Q: The target is a glutathione transferase from Pentapetalae, with this sequence: MQLLAESRAICRYISEKYASQGNIKLYGINPLEKASIEQWIEAESQSFNPPSGSLVFQLAFAPRMNIKQDEGLIKQSKEKLAKVLDVYDRRLGESRYLAGDDFTLADLSHLPNAQYLVNGTDVGELFTSRDNVGRWWEEISSRESWKKVVEMQSSSFPKS

The starting minibinder is: MKSVKFELAGKTIYVDSLKQFDEAIELIQKLIKEKAKNVDEDLPAMLMALGYLYEVKDGIEKR

A: Every structure and outcome here is a computed prediction rather than a measurement.

Q: What impact does I13V have on binding strength?

A: Binder Ile13, on the second strand, has no lasting contact with the target. Predicted binding strength is unaffected. Valine makes no lasting contact either, which probably explains why, although binder Phe6 picks up target Ala9. The starting design remains the current lead.

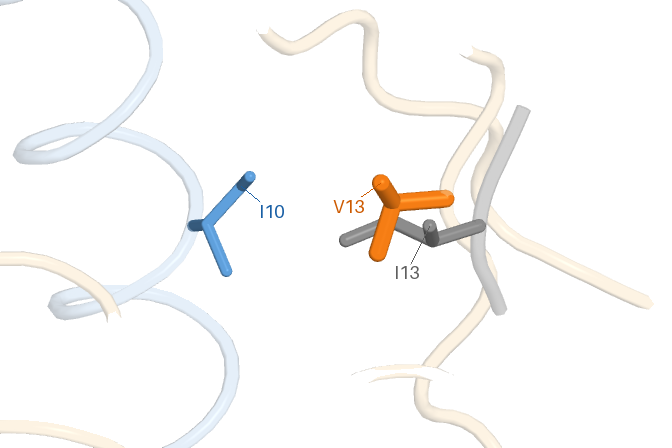
I13V is shown with target Ile10, with the old side chain in gray, the new one in orange and the target in blue. Throughout, dashed lines are the polar contacts of just the one model drawn; the text goes by what most predictions agree on, which may be fewer bonds.

Q: With R63V, would the binder hold on more firmly?

A: Arg63, the binder's last residue, rests against target Ser20 and Gln21 and hydrogen-bonds to their backbone. The variant is predicted to hold about as firmly as before. Valine touches target Gln21 and Gly22 without those bonds, suggesting they contribute little. The edit is not kept.

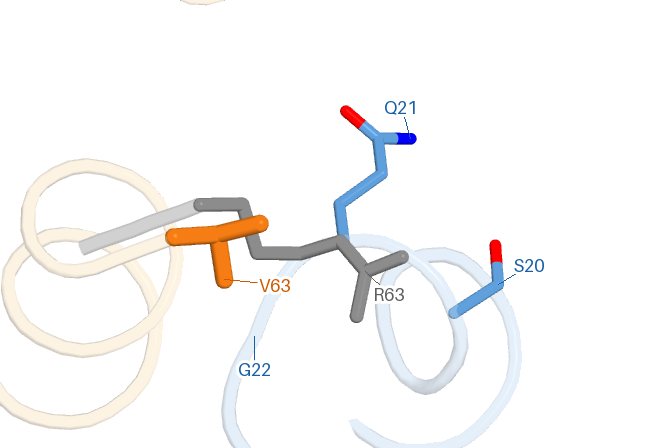
R63V is shown with target Ser20, Gln21 and Gly22.

Q: Does E41K make it bind better?

A: Binder Glu41, in the second helix, only grazes target Phe57 and Phe61. Modelled binding stays about the same. Lysine just brushes Phe61, so the position seems too peripheral for a charge reversal to matter. Glu41 stays.

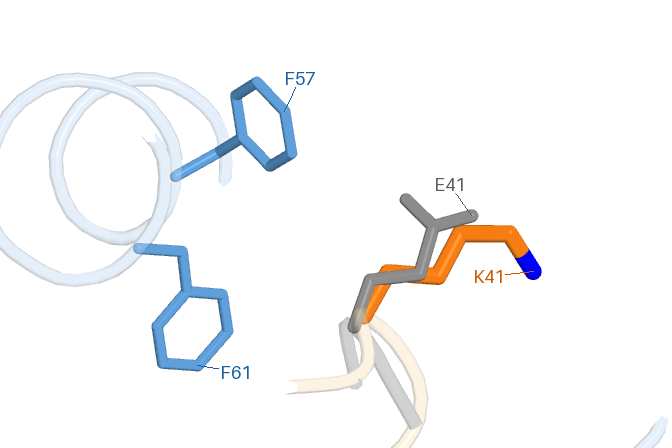
E41K is shown with target Phe57 and Phe61.

Q: How does I32Y affect binding strength?

A: Binder Ile32, in the first helix, lies against target Met152 and Gln153. Predicted binding strength increases greatly. Tyrosine keeps both contacts and adds a hydrogen bond to target Tyr116, while binder Leu47 and Leu50 give up some nearby packing. The broad aromatic ring probably fills this spot better than isoleucine can. This variant becomes the current lead.

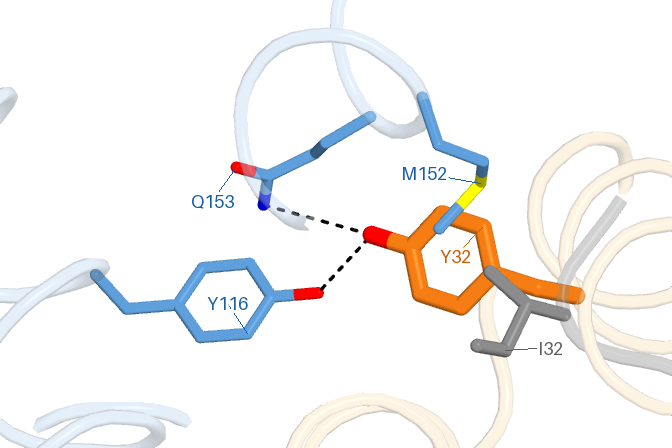
I32Y is shown with target Tyr116, Met152 and Gln153.

Q: Would adding A36S give a firmer hold?

A: Binder Ala36, in the first helix, makes a backbone hydrogen bond with target Arg64. The computed hold is about as firm as before. Serine sits against target Phe157 instead, apparently an even trade, and the edit is set aside.

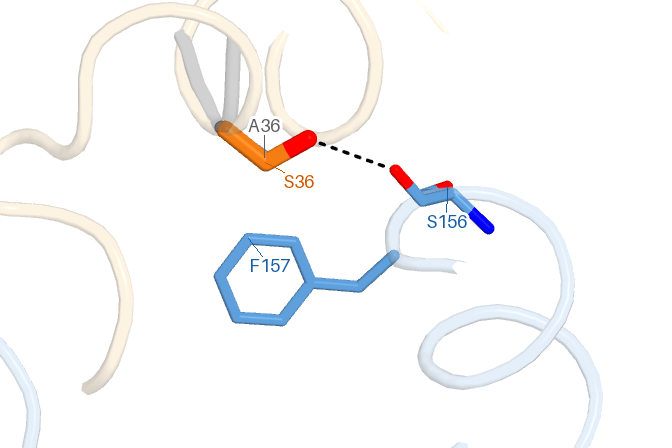
A36S is shown with target Ser156 and Phe157.

Q: Is binding better with L53I?

A: Binder Leu53, in the second helix, only skims target Ile14 in the current lead. The variant is predicted to bind far worse. Isoleucine finds no stable contact, and despite some gains elsewhere, binder Asp16 loses its hydrogen bonds to target Tyr13 and Tyr18, while binder Val15 leaves Tyr13. Isoleucine branches close to the backbone, which may disturb the helix's packing and shift these contacts. Leu53 is retained.

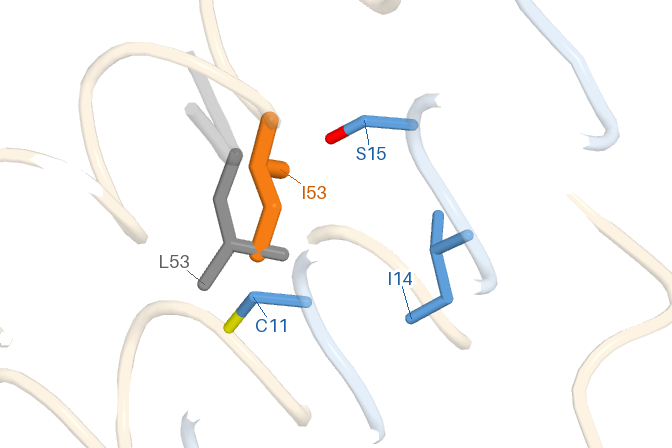
L53I is shown with target Cys11, Ile14 and Ser15.

Q: What does Y54E do to binding strength?

A: Binder Tyr54, in the second helix, covers target Ser145, Lys148 and Val149. Computed binding strength is essentially unchanged. Glutamate still reaches Ser145 and Lys148 but not Val149, and binder Asp58 loses its salt bridge to Lys148. A new negative charge near that lysine may offset the losses. The current lead stands.

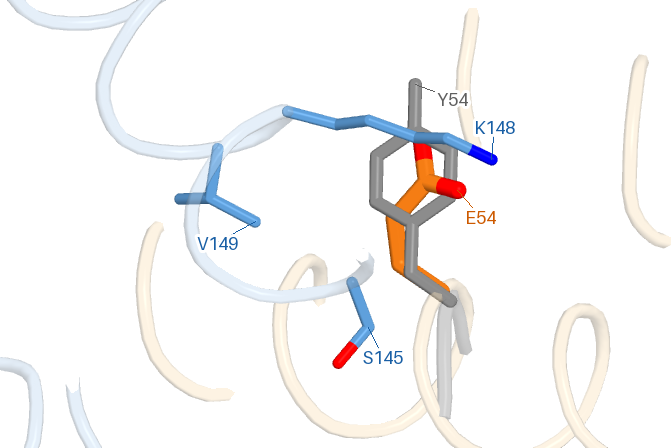
Y54E is shown with target Ser145, Lys148 and Val149.

Q: Would the binder grip more firmly with Y32N?

A: Binder Tyr32 hydrogen-bonds to target Tyr116 and leans on target Met152 and Gln153. The predicted grip is far weaker. The variant cannot be placed reliably on the target, so its contacts are unknown. Asparagine can form hydrogen bonds, but is probably too short and polar to replace the ring. Tyr32 stays.

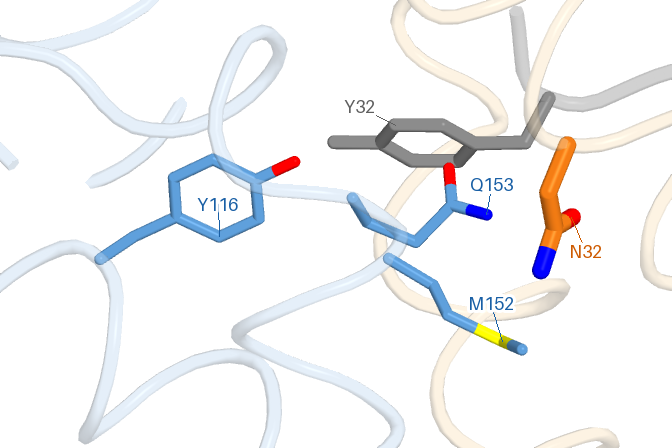
Y32N is shown with target Tyr116, Met152 and Gln153.

Q: Does D16L/Y32E improve binding?

A: Binder Asp16, in a loop, forms a salt bridge with target Lys17, a hydrogen bond with target Tyr13 and a backbone hydrogen bond with target Tyr18. Binder Tyr32 engages target Tyr116, Met152 and Gln153. Binding is predicted to be much worse, and no trustworthy bound arrangement emerges. Leucine cannot make the salt bridge, and glutamate puts a charge where a ring was packed. Either could be responsible, and neither is kept.

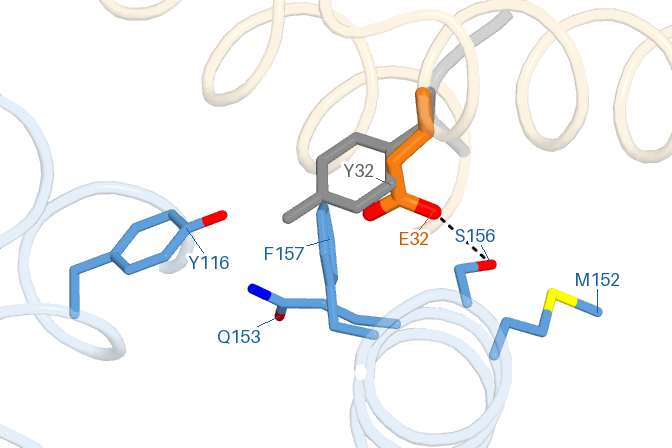
Y32E is shown with target Tyr116, Met152, Gln153, Ser156 and Phe157.

Q: What is the effect of L43W on binding strength?

A: Binder Leu43, early in the second helix, rests on target Phe61. Modelled binding strength decreases sharply. Tryptophan keeps Phe61 and also reaches target Phe157, so the contacts do not explain the drop. Its bulk may be hard to accommodate. The current lead keeps leucine.

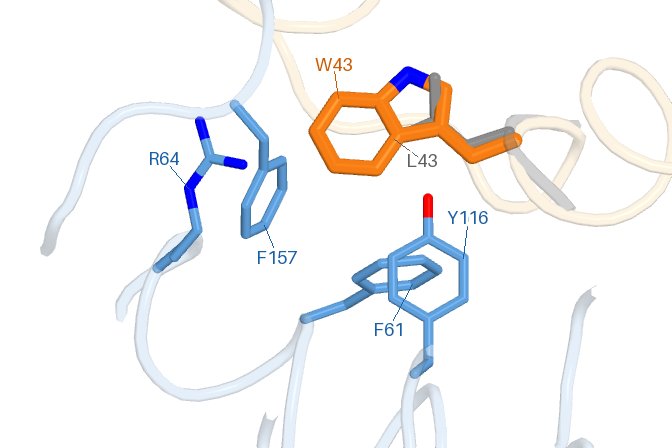
L43W is shown with target Phe61, Arg64, Tyr116 and Phe157.

Q: Would F21I/Y32L hold the target more tightly?

A: Binder Phe21, in the first helix, contacts target Ile14 and Tyr18, while binder Tyr32 meets target Tyr116, Met152 and Gln153. The variant is expected to hold less tightly. Ile21 retains only Tyr18, and Leu32 only Gln153. Both edits replace a ring with a smaller side chain, so reduced packing is a plausible cause, but this pair alone cannot show which matters. Both are dropped.

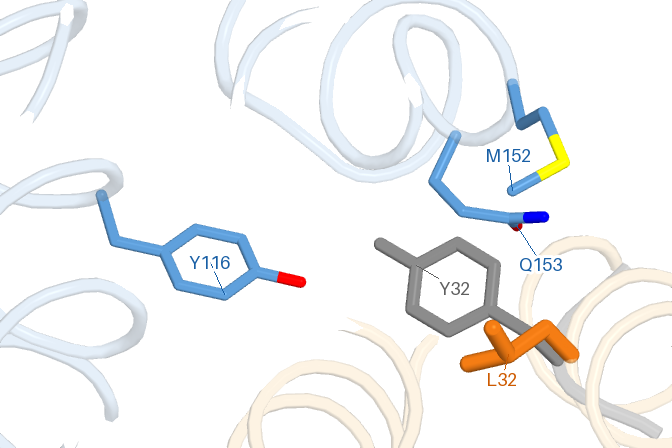
Y32L is shown with target Tyr116, Met152 and Gln153.

Q: Does V39P help it bind?

A: Binder Val39, in the loop between the helices, touches target Phe61, Arg64 and Met65. Predicted binding goes up. Proline keeps Phe61 and Met65 and exchanges Arg64 for target Phe157, while binder Leu53 settles against target Ile14. Proline's nonpolar ring restricts the backbone, so it may steady the loop against this hydrophobic patch. The current lead now carries I32Y/V39P.

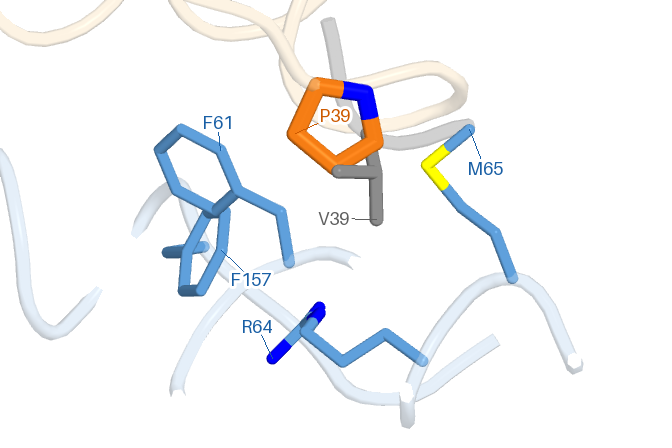
V39P is shown with target Phe61, Arg64, Met65 and Phe157.

Q: What impact does Y32L have by itself?

A: In the current lead, binder Tyr32 hydrogen-bonds to target Tyr116 and spans target Met152, Gln153, Ser156 and Phe157. Predicted binding strength decreases. Leucine reaches only Gln153, and binder Ala36 and Leu43 both lose touch with Phe157. Being hydrophobic is apparently not enough here, and this edit could account for the decline with F21I/Y32L. Tyrosine is retained.

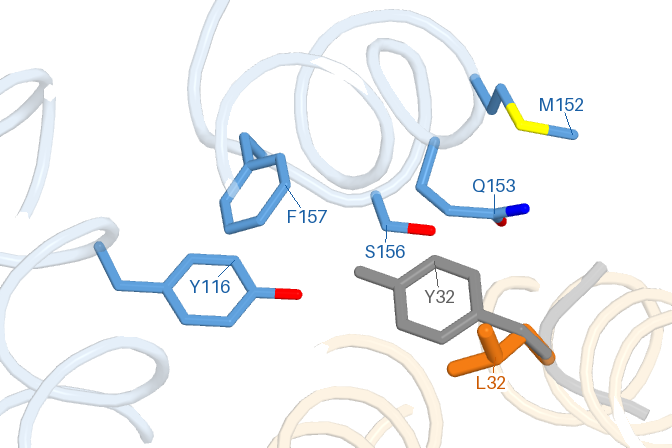
Y32L is shown with target Tyr116, Met152, Gln153, Ser156 and Phe157.

Q: With F6G/D16Q, would the hold be firmer?

A: Binder Phe6, on the first strand, lies over target Ile10 and Tyr13. Binder Asp16 has a salt bridge to target Lys17 and backbone hydrogen bonds with target Lys17 and Tyr18. The modelled hold is about as firm as before. Yet Gly6 has no persistent contact, Gln16 only brushes Tyr18, and binder Ala45 loses target Leu3 and Ser7. The contacts do not explain why these losses cost so little. Neither edit is carried forward.

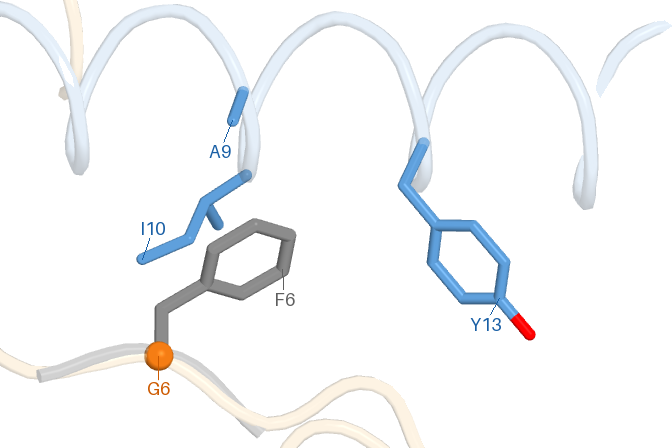
F6G is shown with target Ala9, Ile10 and Tyr13.

Q: Does Y32W make binding any better?

A: Binder Tyr32 has its hydrogen bond to target Tyr116 and its packing against target Met152, Gln153, Ser156 and Phe157. Computed binding stays about the same. Tryptophan contacts Met152 and Gln153 without the hydrogen bond. Since isoleucine, leucine and asparagine all fare worse than tyrosine, a large aromatic ring seems to matter more than that bond. The current lead is unchanged.

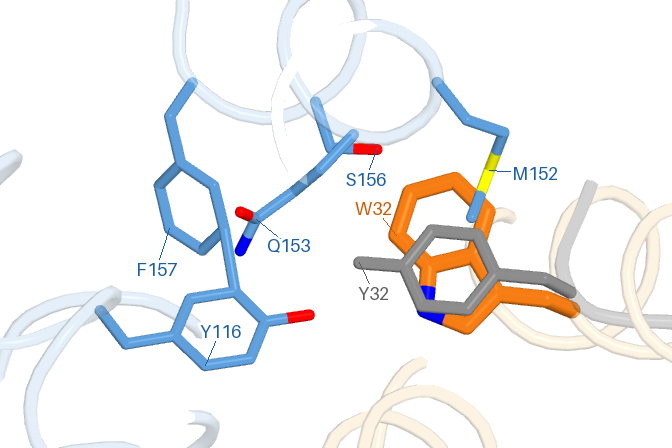
Y32W is shown with target Tyr116, Met152, Gln153, Ser156 and Phe157.

Q: How does F21I alone affect binding strength?

A: Binder Phe21 sits against target Ile14 and Tyr18. Predicted binding strength is unaffected. Isoleucine keeps only Tyr18, and binder Ala9 gains a backbone hydrogen bond with target Glu6. A smaller hydrophobic side chain seems adequate, which again points to Y32L as the costly half of F21I/Y32L. Phe21 stays.

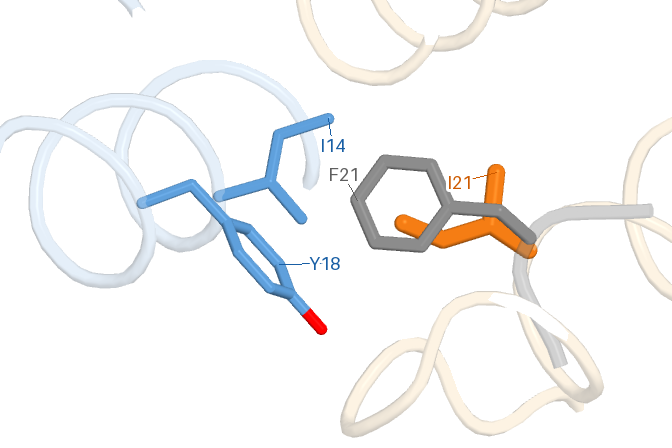
F21I is shown with target Ile14 and Tyr18.

Q: Would L8F/Y52G make the binder hold on more firmly?

A: Binder Leu8, on the first strand, touches target Leu3, and binder Tyr52, in the second helix, presses against target Cys11, Leu105 and Leu108. The variant is predicted to hold far more firmly. Phe8 spreads across target Leu3, Glu6, Ser7 and Ile10, while Gly52 only grazes target Cys11, Ile14 and Leu108. Binder Met48 also gains contacts with target Ser7 and Arg8. The new ring may improve packing, and removing the tyrosine may let the helix sit closer, but neither edit is tested alone, so the credit belongs to the pair. Both join the current lead.

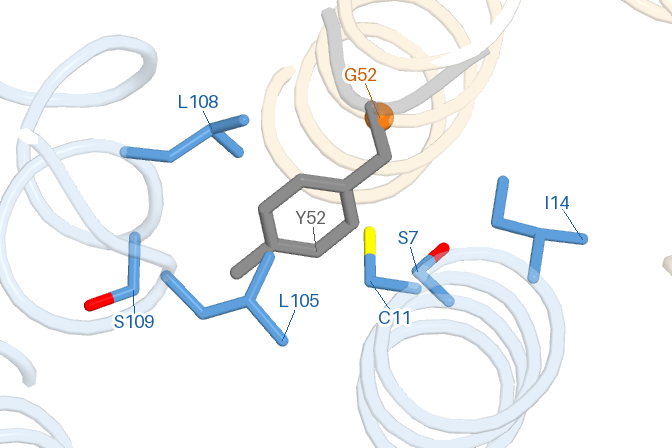
Y52G is shown with target Ser7, Cys11, Ile14, Leu105, Leu108 and Ser109.

Q: Which design comes out best overall?

A: The one carrying L8F/I32Y/V39P/Y52G. It is predicted to bind far better than the start, with a confidently modelled interface.

Its sequence is: MKSVKFEFAGKTIYVDSLKQFDEAIELIQKLYKEKAKNPDEDLPAMLMALGGLYEVKDGIEKR

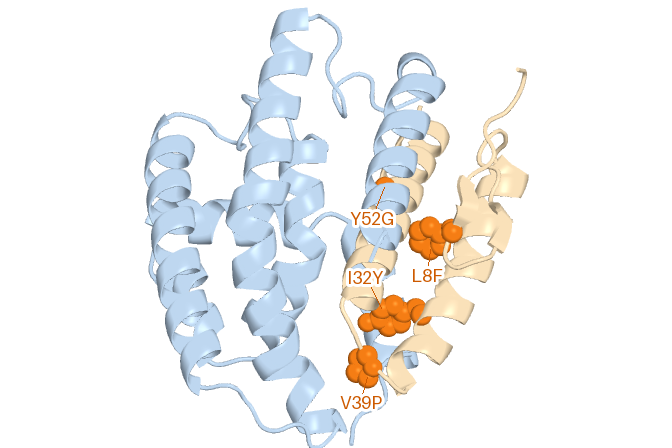
The whole final complex shows the target in pale blue and the binder in pale orange, with side chains that differ from the start as orange spheres.

Q: So what does this target want from a binder?

A: The predictions favor a largely hydrophobic face built around the binder's second helix. There, Leu43 and Pro44 meet target Phe61, while Leu47 and Met48 share target Pro112. Polar contacts accompany this core, including salt bridges from binder Glu55 to target Arg143 and from binder Asp58 to target Lys148. Of these binder positions only 43 is varied, so the others' importance is inferred from the structure.

The clearest preference is for a large aromatic side chain, tyrosine or tryptophan, at binder position 32, against target Met152 and Gln153. The predictions also favor proline at 39, beside target Phe61, Met65 and Phe157, and phenylalanine at 8 together with glycine at 52, facing the target's first helix. Binder positions 13, 21, 36, 41, 54 and 63 tolerate the edits tried, as do 6 and 16 in F6G/D16Q, without a predicted gain.

The predictions argue against aliphatic or small polar side chains at 32, and against the D16L/Y32E pair. They also favor keeping leucine at 43 and 53, where tryptophan and isoleucine, respectively, each cost a great deal of modelled binding strength.